Sequence changes in a minibinder against ribonuclease VapC

Target, the bacterial ribonuclease VapC: MKTVFVDTNIFLRYLTADDPIKYEKCRELFNRAVNGKVSLLTSEMVIAELIWTLQSFYKVAKDEVIEKITVVISTPNLIIPNSGIIAEALIIYSRKNIDYIDAYNSVFMKHHSTSNIYSYDSDFDTIGGIKRIEP

Starting design, an 83-residue minibinder: MDEFYKRAVKLYKKVKKILKEVEKEHKKGNEKRKKELKEELFSFLKKEKPNGKGLSKLAKSAIKLIDDKDESLSKLEKIIEEQ

Structure prediction before any mutation:
């Protein structure tokens, strides 16, 4: 079974339903993935773009964005590199007033046994187990 | 919404609600209530039995919401994985 890449706009049509015809086609695609009829791939960058777009362009509330993303990345036969890091990042994101990217990087650091970060972003001061330093 | 995603939303919302209550009671030091909430979470997860990798991953992700700072909740994750 050939794996096919899914870009951000496919997730957007499904999650926002802003185009009913395309929504139905995307819904059917994800159902085929759930049923093992197709193999899908997407990237960490698509997931990050999706979160940002839902919040910034579509004005979806943070709690709803986290629910939608957590649920959709759980799709069977949707391959996402580092999906475990993404899942942990969503947890931190849900509990702290920081950007998703900062939450993601904090988990990425943990998975690489690294706790010190060069950054001008004081949001990292609120994340346990991380020491922020400036050059 | 298709049946898989309905189940995924149901699982996410229930675990989120329970984990939030566990955190609240943990801060109060109410160990009896915290234990009751943990047992409710166990019962729900056993009943729903996440099928497929997707739902199991969702359950594990939700458990990590508690485990960040509470070692007693890492035991919860292990019990769920043994299902």
């Amino acid at each position: 079974m050939k794996t096919v890449f899914v870009d951000t706009n496919i997730f957007l049509r499904y999650l926002t339903a802003d185009d009913p015809i395309k929504y139905e086609k995307c819904r059917e695609l994800f159902n085929r993935a759930v049923n093992g009829k197709v193999s899908l791939l997407t990237s960490e960058m698509v997931i990050a773009e999706l979160i940002w777009t839902l919040q910034s362009f579509y004005k979806v509330a943070k709690d709803e964005v986290i629910e939608k993303i957590t649920v959709v990345i759980s799709t069977p036969n949707l391959i996402i590199p580092n999906s475990g890091i993404i899942a942990e990042a969503l947890i931190i994101y849900s509990r702290k007033n920081i950007d998703y990217i900062d939450a993601y990087n904090s988990v990425f650091m943990k998975h690489h046994s690294t706790s010190n970060i060069y950054s001008y972003d004081s949001d990292f001061d609120t994340i346990g187990g991380i020491k922020r330093i400036e050059p | 919404m298709d049946e898989f995603y309905k189940r995924a939303v149901k699982l996410y919302k229930k675990v989120k609600k329970i984990l939030k209550e566990v955190e609240k009671e943990h801060k109060k030091g109410n160990e009896k209530r915290k234990k009751e909430l943990k047992e409710e979470l166990f019962s729900f997860l056993k009943k729903e039995k996440p099928n497929g990798k997707g739902l199991s991953k969702l359950a594990k992700s939700a458990i990590k919401l508690i485990d960040d700072k509470d070692e007693s909740l890492s035991k919860l994750e292990k019990i769920i994985e043994e299902q």

The site is mostly helical. The binder's N-terminal loop lies by target Arg27 and Asn31, and its first helix crosses a largely nonpolar patch around target Val34, Val71, Thr75 and Pro76, with the acidic Glu67 nearby. Its third helix runs from target Thr70 toward Glu88, Ile91 and Arg95. All structures and binding changes here are computed predictions, not experimental observations.

The first variant combines Y5S, G54A and A62R. Binder Tyr5 rests against target Phe30, Val34, Val71 and Thr75 and hydrogen-bonds to Thr75; Gly54 grazes target Ser74, and Ala62 has no lasting contact. Predicted affinity decreases sharply, and no reliable bound structure emerges. Losing the aromatic ring is a likely cause, though the three changes cannot be separated.

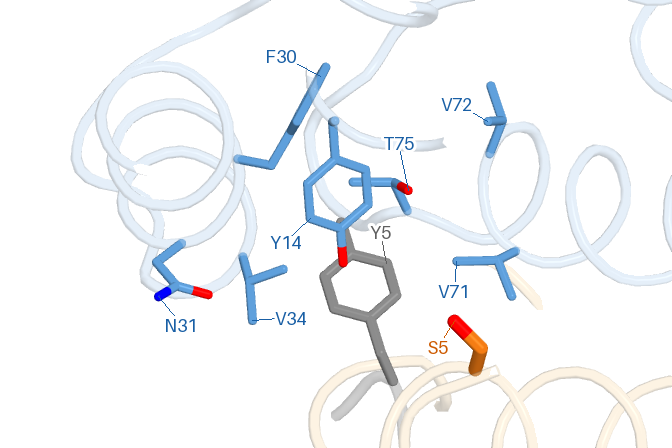
Y5S, with the old side chain gray, the new one orange and target residues, including Phe30, Val34, Val71 and Thr75, blue. Each close-up shows one of several predicted models, with close polar atoms joined by dashes; only those that persist from model to model count as bonds in the text.

F4M alone alters the starting design's Phe4, which lies against target Val34, Ser74, Thr75 and Pro76. Predicted affinity decreases, and the binder's placement becomes uncertain. Methionine is also nonpolar, so the patch probably favors the ring's broad, rigid shape as well as its hydrophobicity.

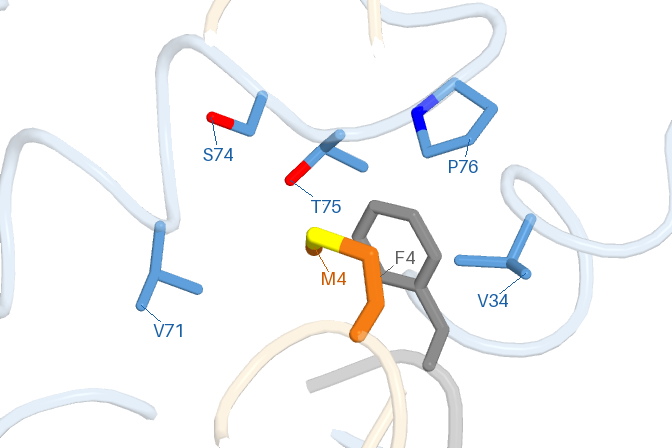
F4M beside target Val34, Ser74, Thr75 and Pro76.

V9I, G54A and L65Y each enlarge a binder residue. Val9 touches target Val71, Gly54 skims target Ser74, and Leu65 leans on target Arg95. The result is a decrease in predicted affinity. Without a dependable model of the complex, the contacts cannot show which change is responsible.

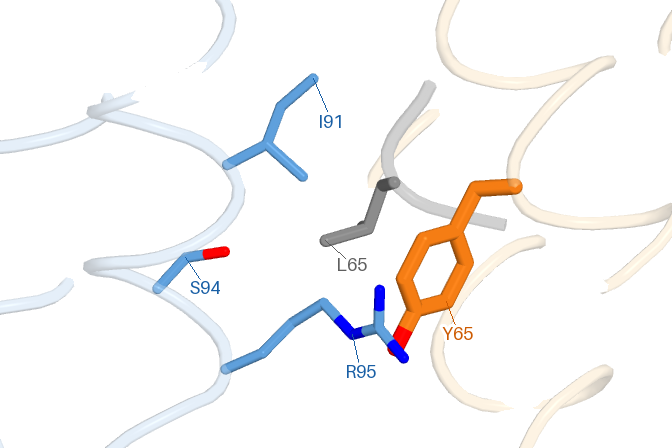
L65Y overlaid near target Ile91, Ser94 and Arg95.

Next come D2Q, Y12N and D68E. Binder Asp2 forms a salt bridge with target Arg27 and a hydrogen bond with Asn31, Tyr12 covers target Glu67 and Thr70, and Asp68 makes no steady contact. Predicted affinity decreases greatly, leaving the binding geometry unresolved. Removing the charge pair, the aromatic surface or both could account for this.

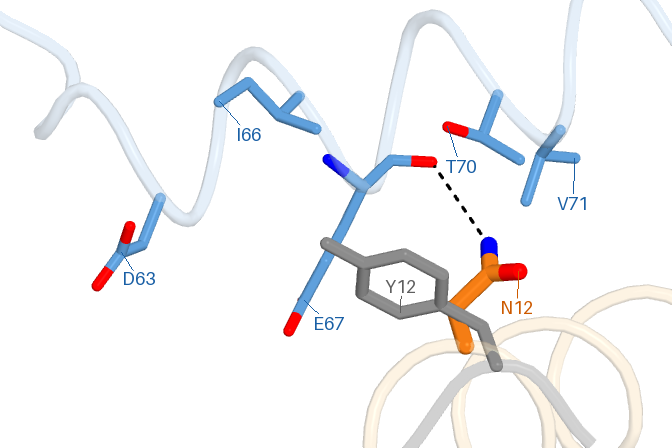
Y12N near target Asp63, Ile66, Glu67 and Thr70.

S61V, K64N and L65E all fall in the third helix, where Ser61 meets target Ile91, Lys64 pairs with target Glu88, and Leu65 contacts target Arg95. A large decrease in predicted affinity follows, with no trustworthy pose. The variant gives up a salt bridge and a nonpolar side chain, and the more negative helix may suit target Glu88 poorly.

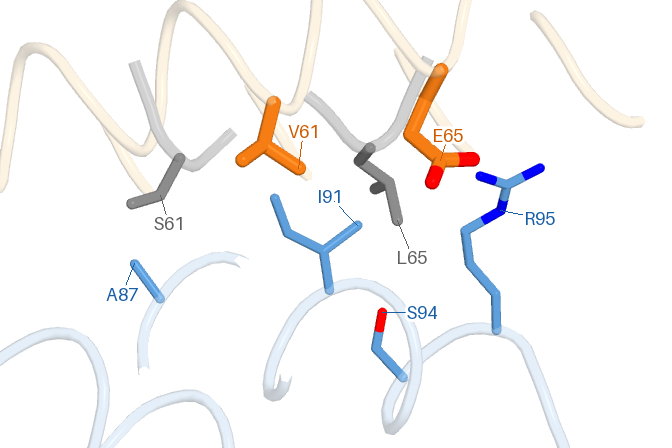
S61V and L65E overlaid near target Ala87, Ile91 and Arg95.

M1Q, A62L and Q83N change the binder's two ends and one third-helix residue, none in steady contact with the target. Predicted affinity increases, and this variant replaces the start as the working design. Gln1 now brushes target Arg27 and Asn31, Leu62 just reaches target Thr70, and Asn83 stays free. Binder Lys13 also settles against target Glu67. The leucine may fill space at the interface, but no single change can be credited.

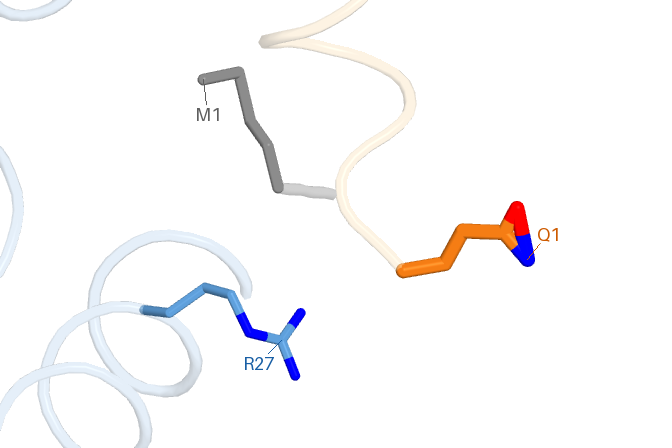
M1Q overlaid beside target Arg27.

On this new background, Y5H comes with K13Y and K53S. Binder Tyr5 still occupies the patch around target Val34 and Val71, Lys13 touches target Glu67, and Lys53 has no regular partner. Predicted affinity decreases steeply, and the binder cannot be placed with confidence. Histidine may be too small and polar to stand in for tyrosine, and losing the positive charge by Glu67 could add to the cost.

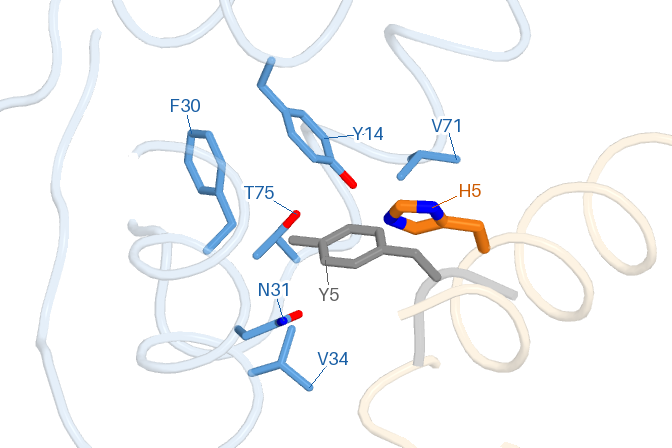
Y5H among target Tyr14, Phe30, Val34, Val71 and Thr75.

Another variant carries Q1G, F4D and L65Y. Gln1 lightly contacts target Arg27 and Asn31, Phe4 covers the surface around target Val34 and Pro76, and Leu65 now meets target Ile91, with a backbone hydrogen bond to Arg95. There is a large decrease in predicted affinity and no well-defined complex. A carboxylate on Phe4's largely nonpolar patch is the likeliest problem, since it would shed water with little compensation.

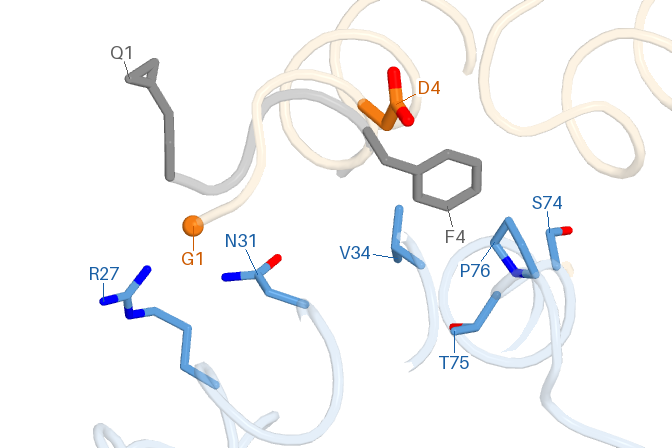
F4D and Q1G overlaid near target Arg27, Asn31, Val34 and Pro76.

V9K by itself replaces the first-helix valine that sits against target Val71. Predicted affinity is essentially unchanged, and the working design keeps Val9. Lys9 makes only glancing contact with target Glu67 and Val71. A weak attraction to the glutamate may offset the reduced packing.

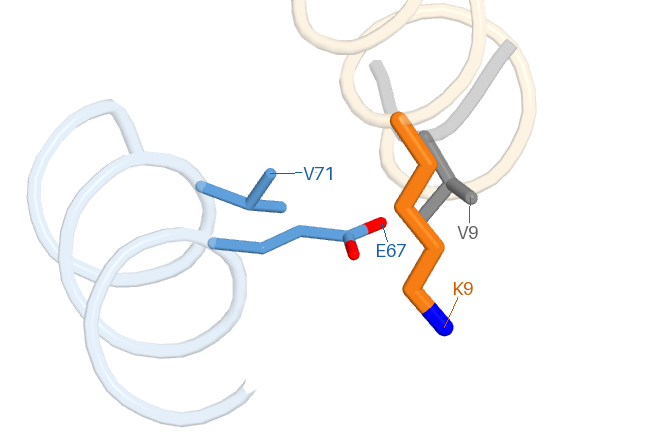
V9K beside target Glu67 and Val71.

F4D, G54V and L65Y are tried together. Binder Phe4 contacts target Val34 and Ser74 through Pro76, Gly54 grazes target Ser74 and Pro76, and Leu65 adjoins target Ile91 and Arg95. Predicted affinity decreases strongly, without a credible bound arrangement. Aspartate at position 4 is again suspect, and valine may crowd the space beside position 54.

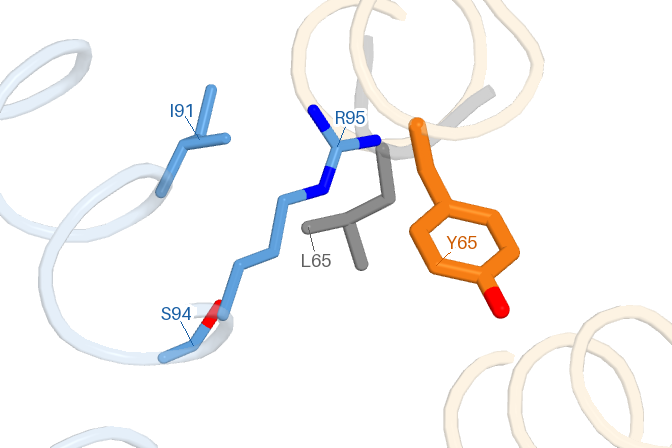
L65Y superimposed beside target Ile91, Ser94 and Arg95.

L65Y is now made alone, at the third-helix leucine that touches target Ile91 and shares a backbone hydrogen bond with Arg95. Predicted affinity increases, so Tyr65 joins the working design. It keeps the same partners, so the contacts do not explain the gain, though the ring may cover Ile91 more fully. The earlier losses in variants containing L65Y probably come from their other changes.

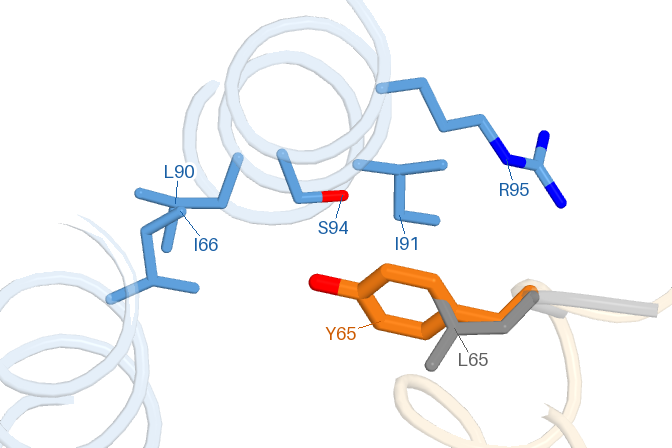
L65Y with target Leu90, Ile91, Ser94 and Arg95.

V9E, K57Y and S61L span both contacting helices. Val9 rests on target Val71, Lys57 hydrogen-bonds to target Ser83, and Ser61 skims target Thr70, Ala87 and Ile91. Predicted affinity decreases markedly. Tyr57 lies against target Ser74 and Leu61 against target Ile73 and Ala87, but the Ser83 bond is gone and Glu9 sits close to target Glu67. Repulsion between the two acids plausibly contributes.

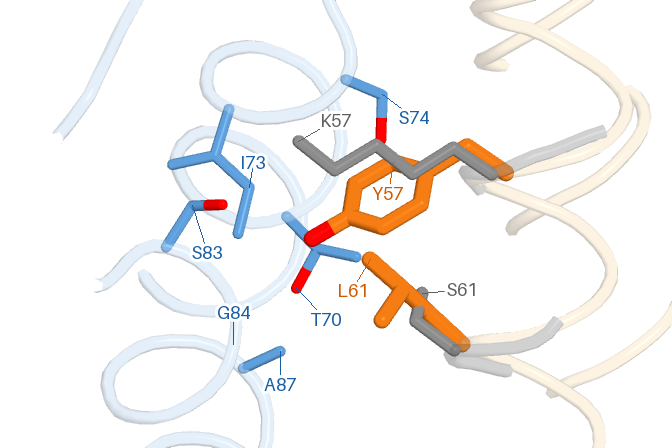
K57Y and S61L near target Ile73, Ser74, Ser83 and Ala87.

F4L, Y5V and G54Y replace the neighboring binder rings that share target Val34 and Thr75, along with the glycine near target Ser74 and Pro76. The decrease in predicted affinity is large, and the pose is uncertain. Smaller aliphatic side chains probably leave the patch underfilled, while a tyrosine at 54 may not fit.

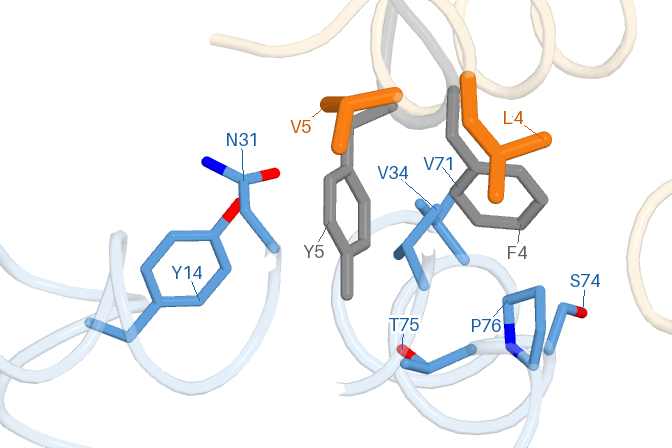
Y5V and F4L overlaid near target Val34, Val71, Thr75 and Pro76.

D2Q, Y5M and Y12K follow. Binder Asp2 engages target Arg27 and Asn31, Tyr5 spans target Phe30, Val34, Val71 and Thr75, and Tyr12 lies over target Glu67 and Thr70. Predicted affinity decreases substantially, and no new contacts can be assigned reliably. Two rings and a salt bridge disappear at once, and any of these losses could matter.

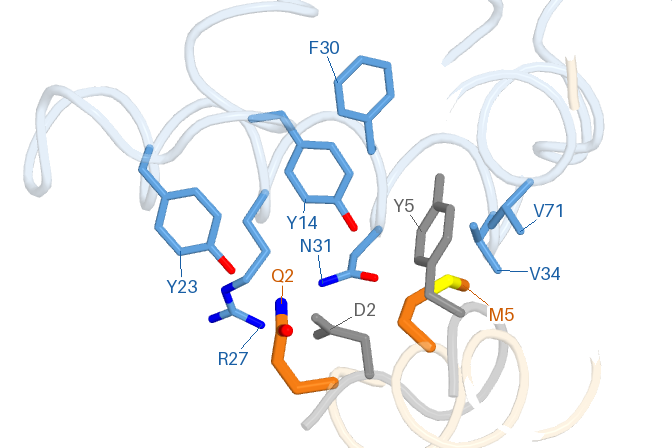
Y5M and D2Q overlaid near target Arg27, Phe30, Asn31, Val34 and Val71.

The next variant has Q1D, V9E and S74P. Gln1 brushes target Tyr23 and Arg27, Val9 contacts target Val71, and the binder's own Ser74, in its fourth helix, has no steady contact. Predicted affinity decreases sharply. Asp1 gains a salt bridge to target Arg27 and binder Glu23 reaches target Arg95, but Glu9 again approaches target Glu67, and binder Lys57 loses its bond to target Ser83. Charge repulsion, a proline-distorted helix or both may outweigh the new contacts.

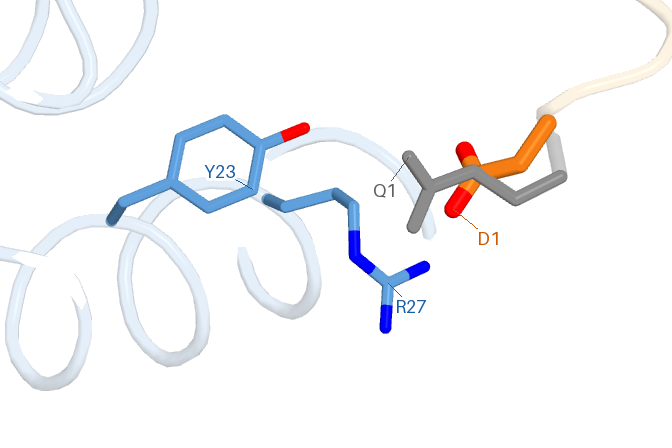
Q1D beside target Tyr23 and Arg27.

Y5T, V9S and L58T introduce small hydroxyl-bearing side chains. Binder Tyr5 and Val9 both lie on the patch containing target Val71, and Leu58 presses on target Thr70. Predicted affinity shows a large decrease, with no convincing placement of the binder. Loss of nonpolar surface from both helices is a reasonable explanation.

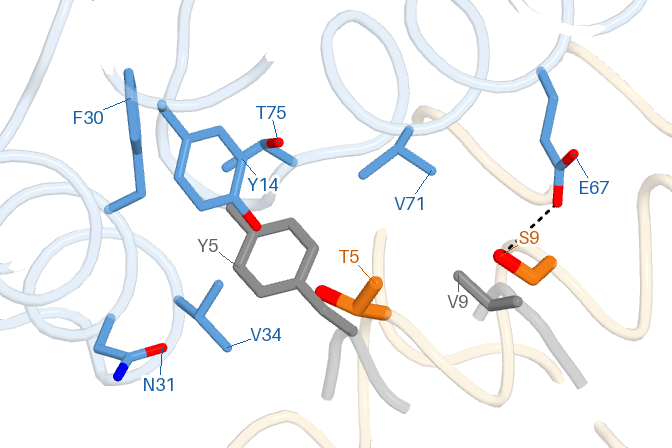
Y5T and V9S near target Phe30, Val34, Glu67, Val71 and Thr75.

A8Q, G52S and K57L are made together. Ala8 in the first helix touches target Val71; in the third helix, Gly52 has no lasting contact and Lys57 hydrogen-bonds to target Ser83. Predicted affinity increases greatly, and all three enter the working design. Gln8 stays against target Val71, Ser52 grazes target Ser74, and Leu57 rests against target Ser83.

The binder also shifts. Its Asp2 gives up the salt bridge to target Arg27 and the hydrogen bond to Asn31, and instead touches and hydrogen-bonds to target Tyr14. Binder Tyr5 also meets Tyr14, while Phe4 leaves target Ser74. The gain may come from this reseating, but it cannot be traced to one change.

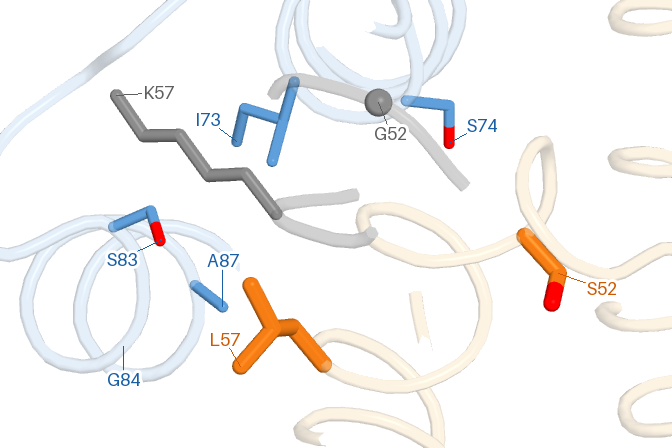
K57L and G52S overlaid near target Ile73, Ser74, Ser83 and Ala87.

S61A, D68E and S74K are then applied. Binder Ser61 sits against target Ala87, Glu88 and Ile91 and hydrogen-bonds to the Glu88 backbone, while binder Asp68 and Ser74 lack steady contacts. Predicted affinity holds about level, and the changes are not kept. Ala61 retains the packing without the hydrogen bond, and Glu68 just reaches target Lys110. Binder Tyr65 adds contact with target Ile92, and Leu55 loses a backbone hydrogen bond to target Ser74. The Ser61 hydroxyl seems dispensable, unless gains and losses cancel.

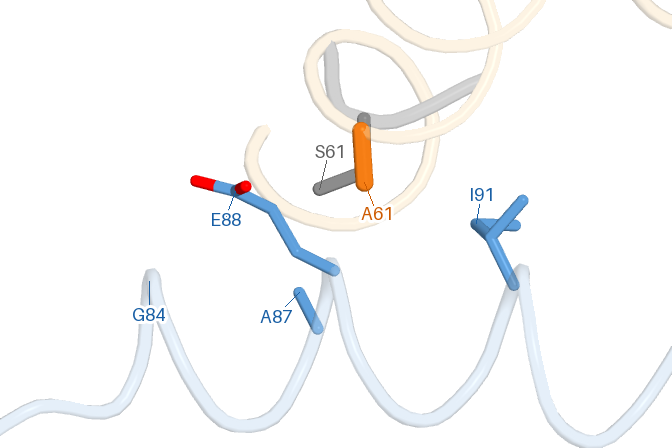
S61A beside target Gly84, Ala87, Glu88 and Ile91.

The best design overall carries M1Q, A8Q, G52S, K57L, A62L, L65Y and Q83N. Its predicted affinity is far above that of the start, and its interface is modelled with confidence.

Final sequence: QDEFYKRQVKLYKKVKKILKEVEKEHKKGNEKRKKELKEELFSFLKKEKPNSKGLSLLAKSLIKYIDDKDESLSKLEKIIEEN

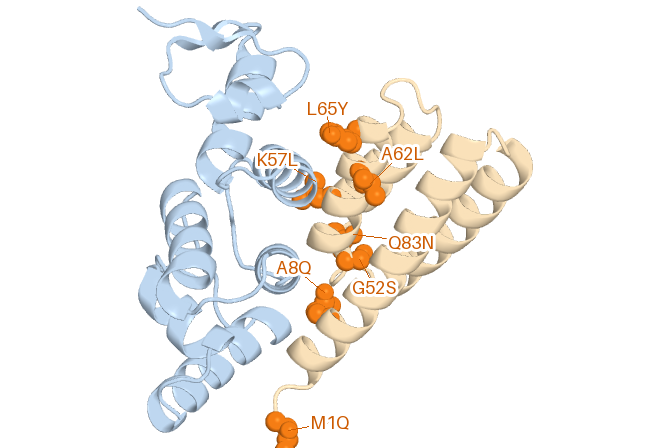
The whole final complex, with the target pale blue, the binder pale orange and side chains that differ from the start as orange spheres.

Against this target, the predictions favor aromatic side chains on the binder's first helix. Phe4 covers target Val34, Thr75 and Pro76. Tyr5 lies against target Tyr14 and Val71 and hydrogen-bonds to Lys68, and Tyr12 covers target Ile66, Glu67 and Thr70 and hydrogen-bonds to Asp63. Every variant replacing one of these rings lowers predicted affinity, though only Phe4 is tested alone. Polar partners surround them: binder Asp2 bonds to target Tyr14, while binder Lys16 and Glu23 form salt bridges with target Asp63 and Arg95, respectively.

On the third helix, the predictions favor mostly nonpolar packing, with Leu57 on target Ser83 and Leu58, Leu62 and Tyr65 around target Ile91. Tyrosine at 65 is the one gain tied to a single change. Small residues appear to suit binder position 61, where serine and alanine both fit, and position 54, where glycine makes a backbone hydrogen bond to target Ser74.

The predictions argue against shrinking the first-helix rings or replacing them with charges, and against an acid at binder position 9 beside target Glu67, where valine or lysine is tolerated. Added bulk at 54 or 61 and proline in the fourth helix also look risky, although, like the acid at 9, they appear only alongside other changes.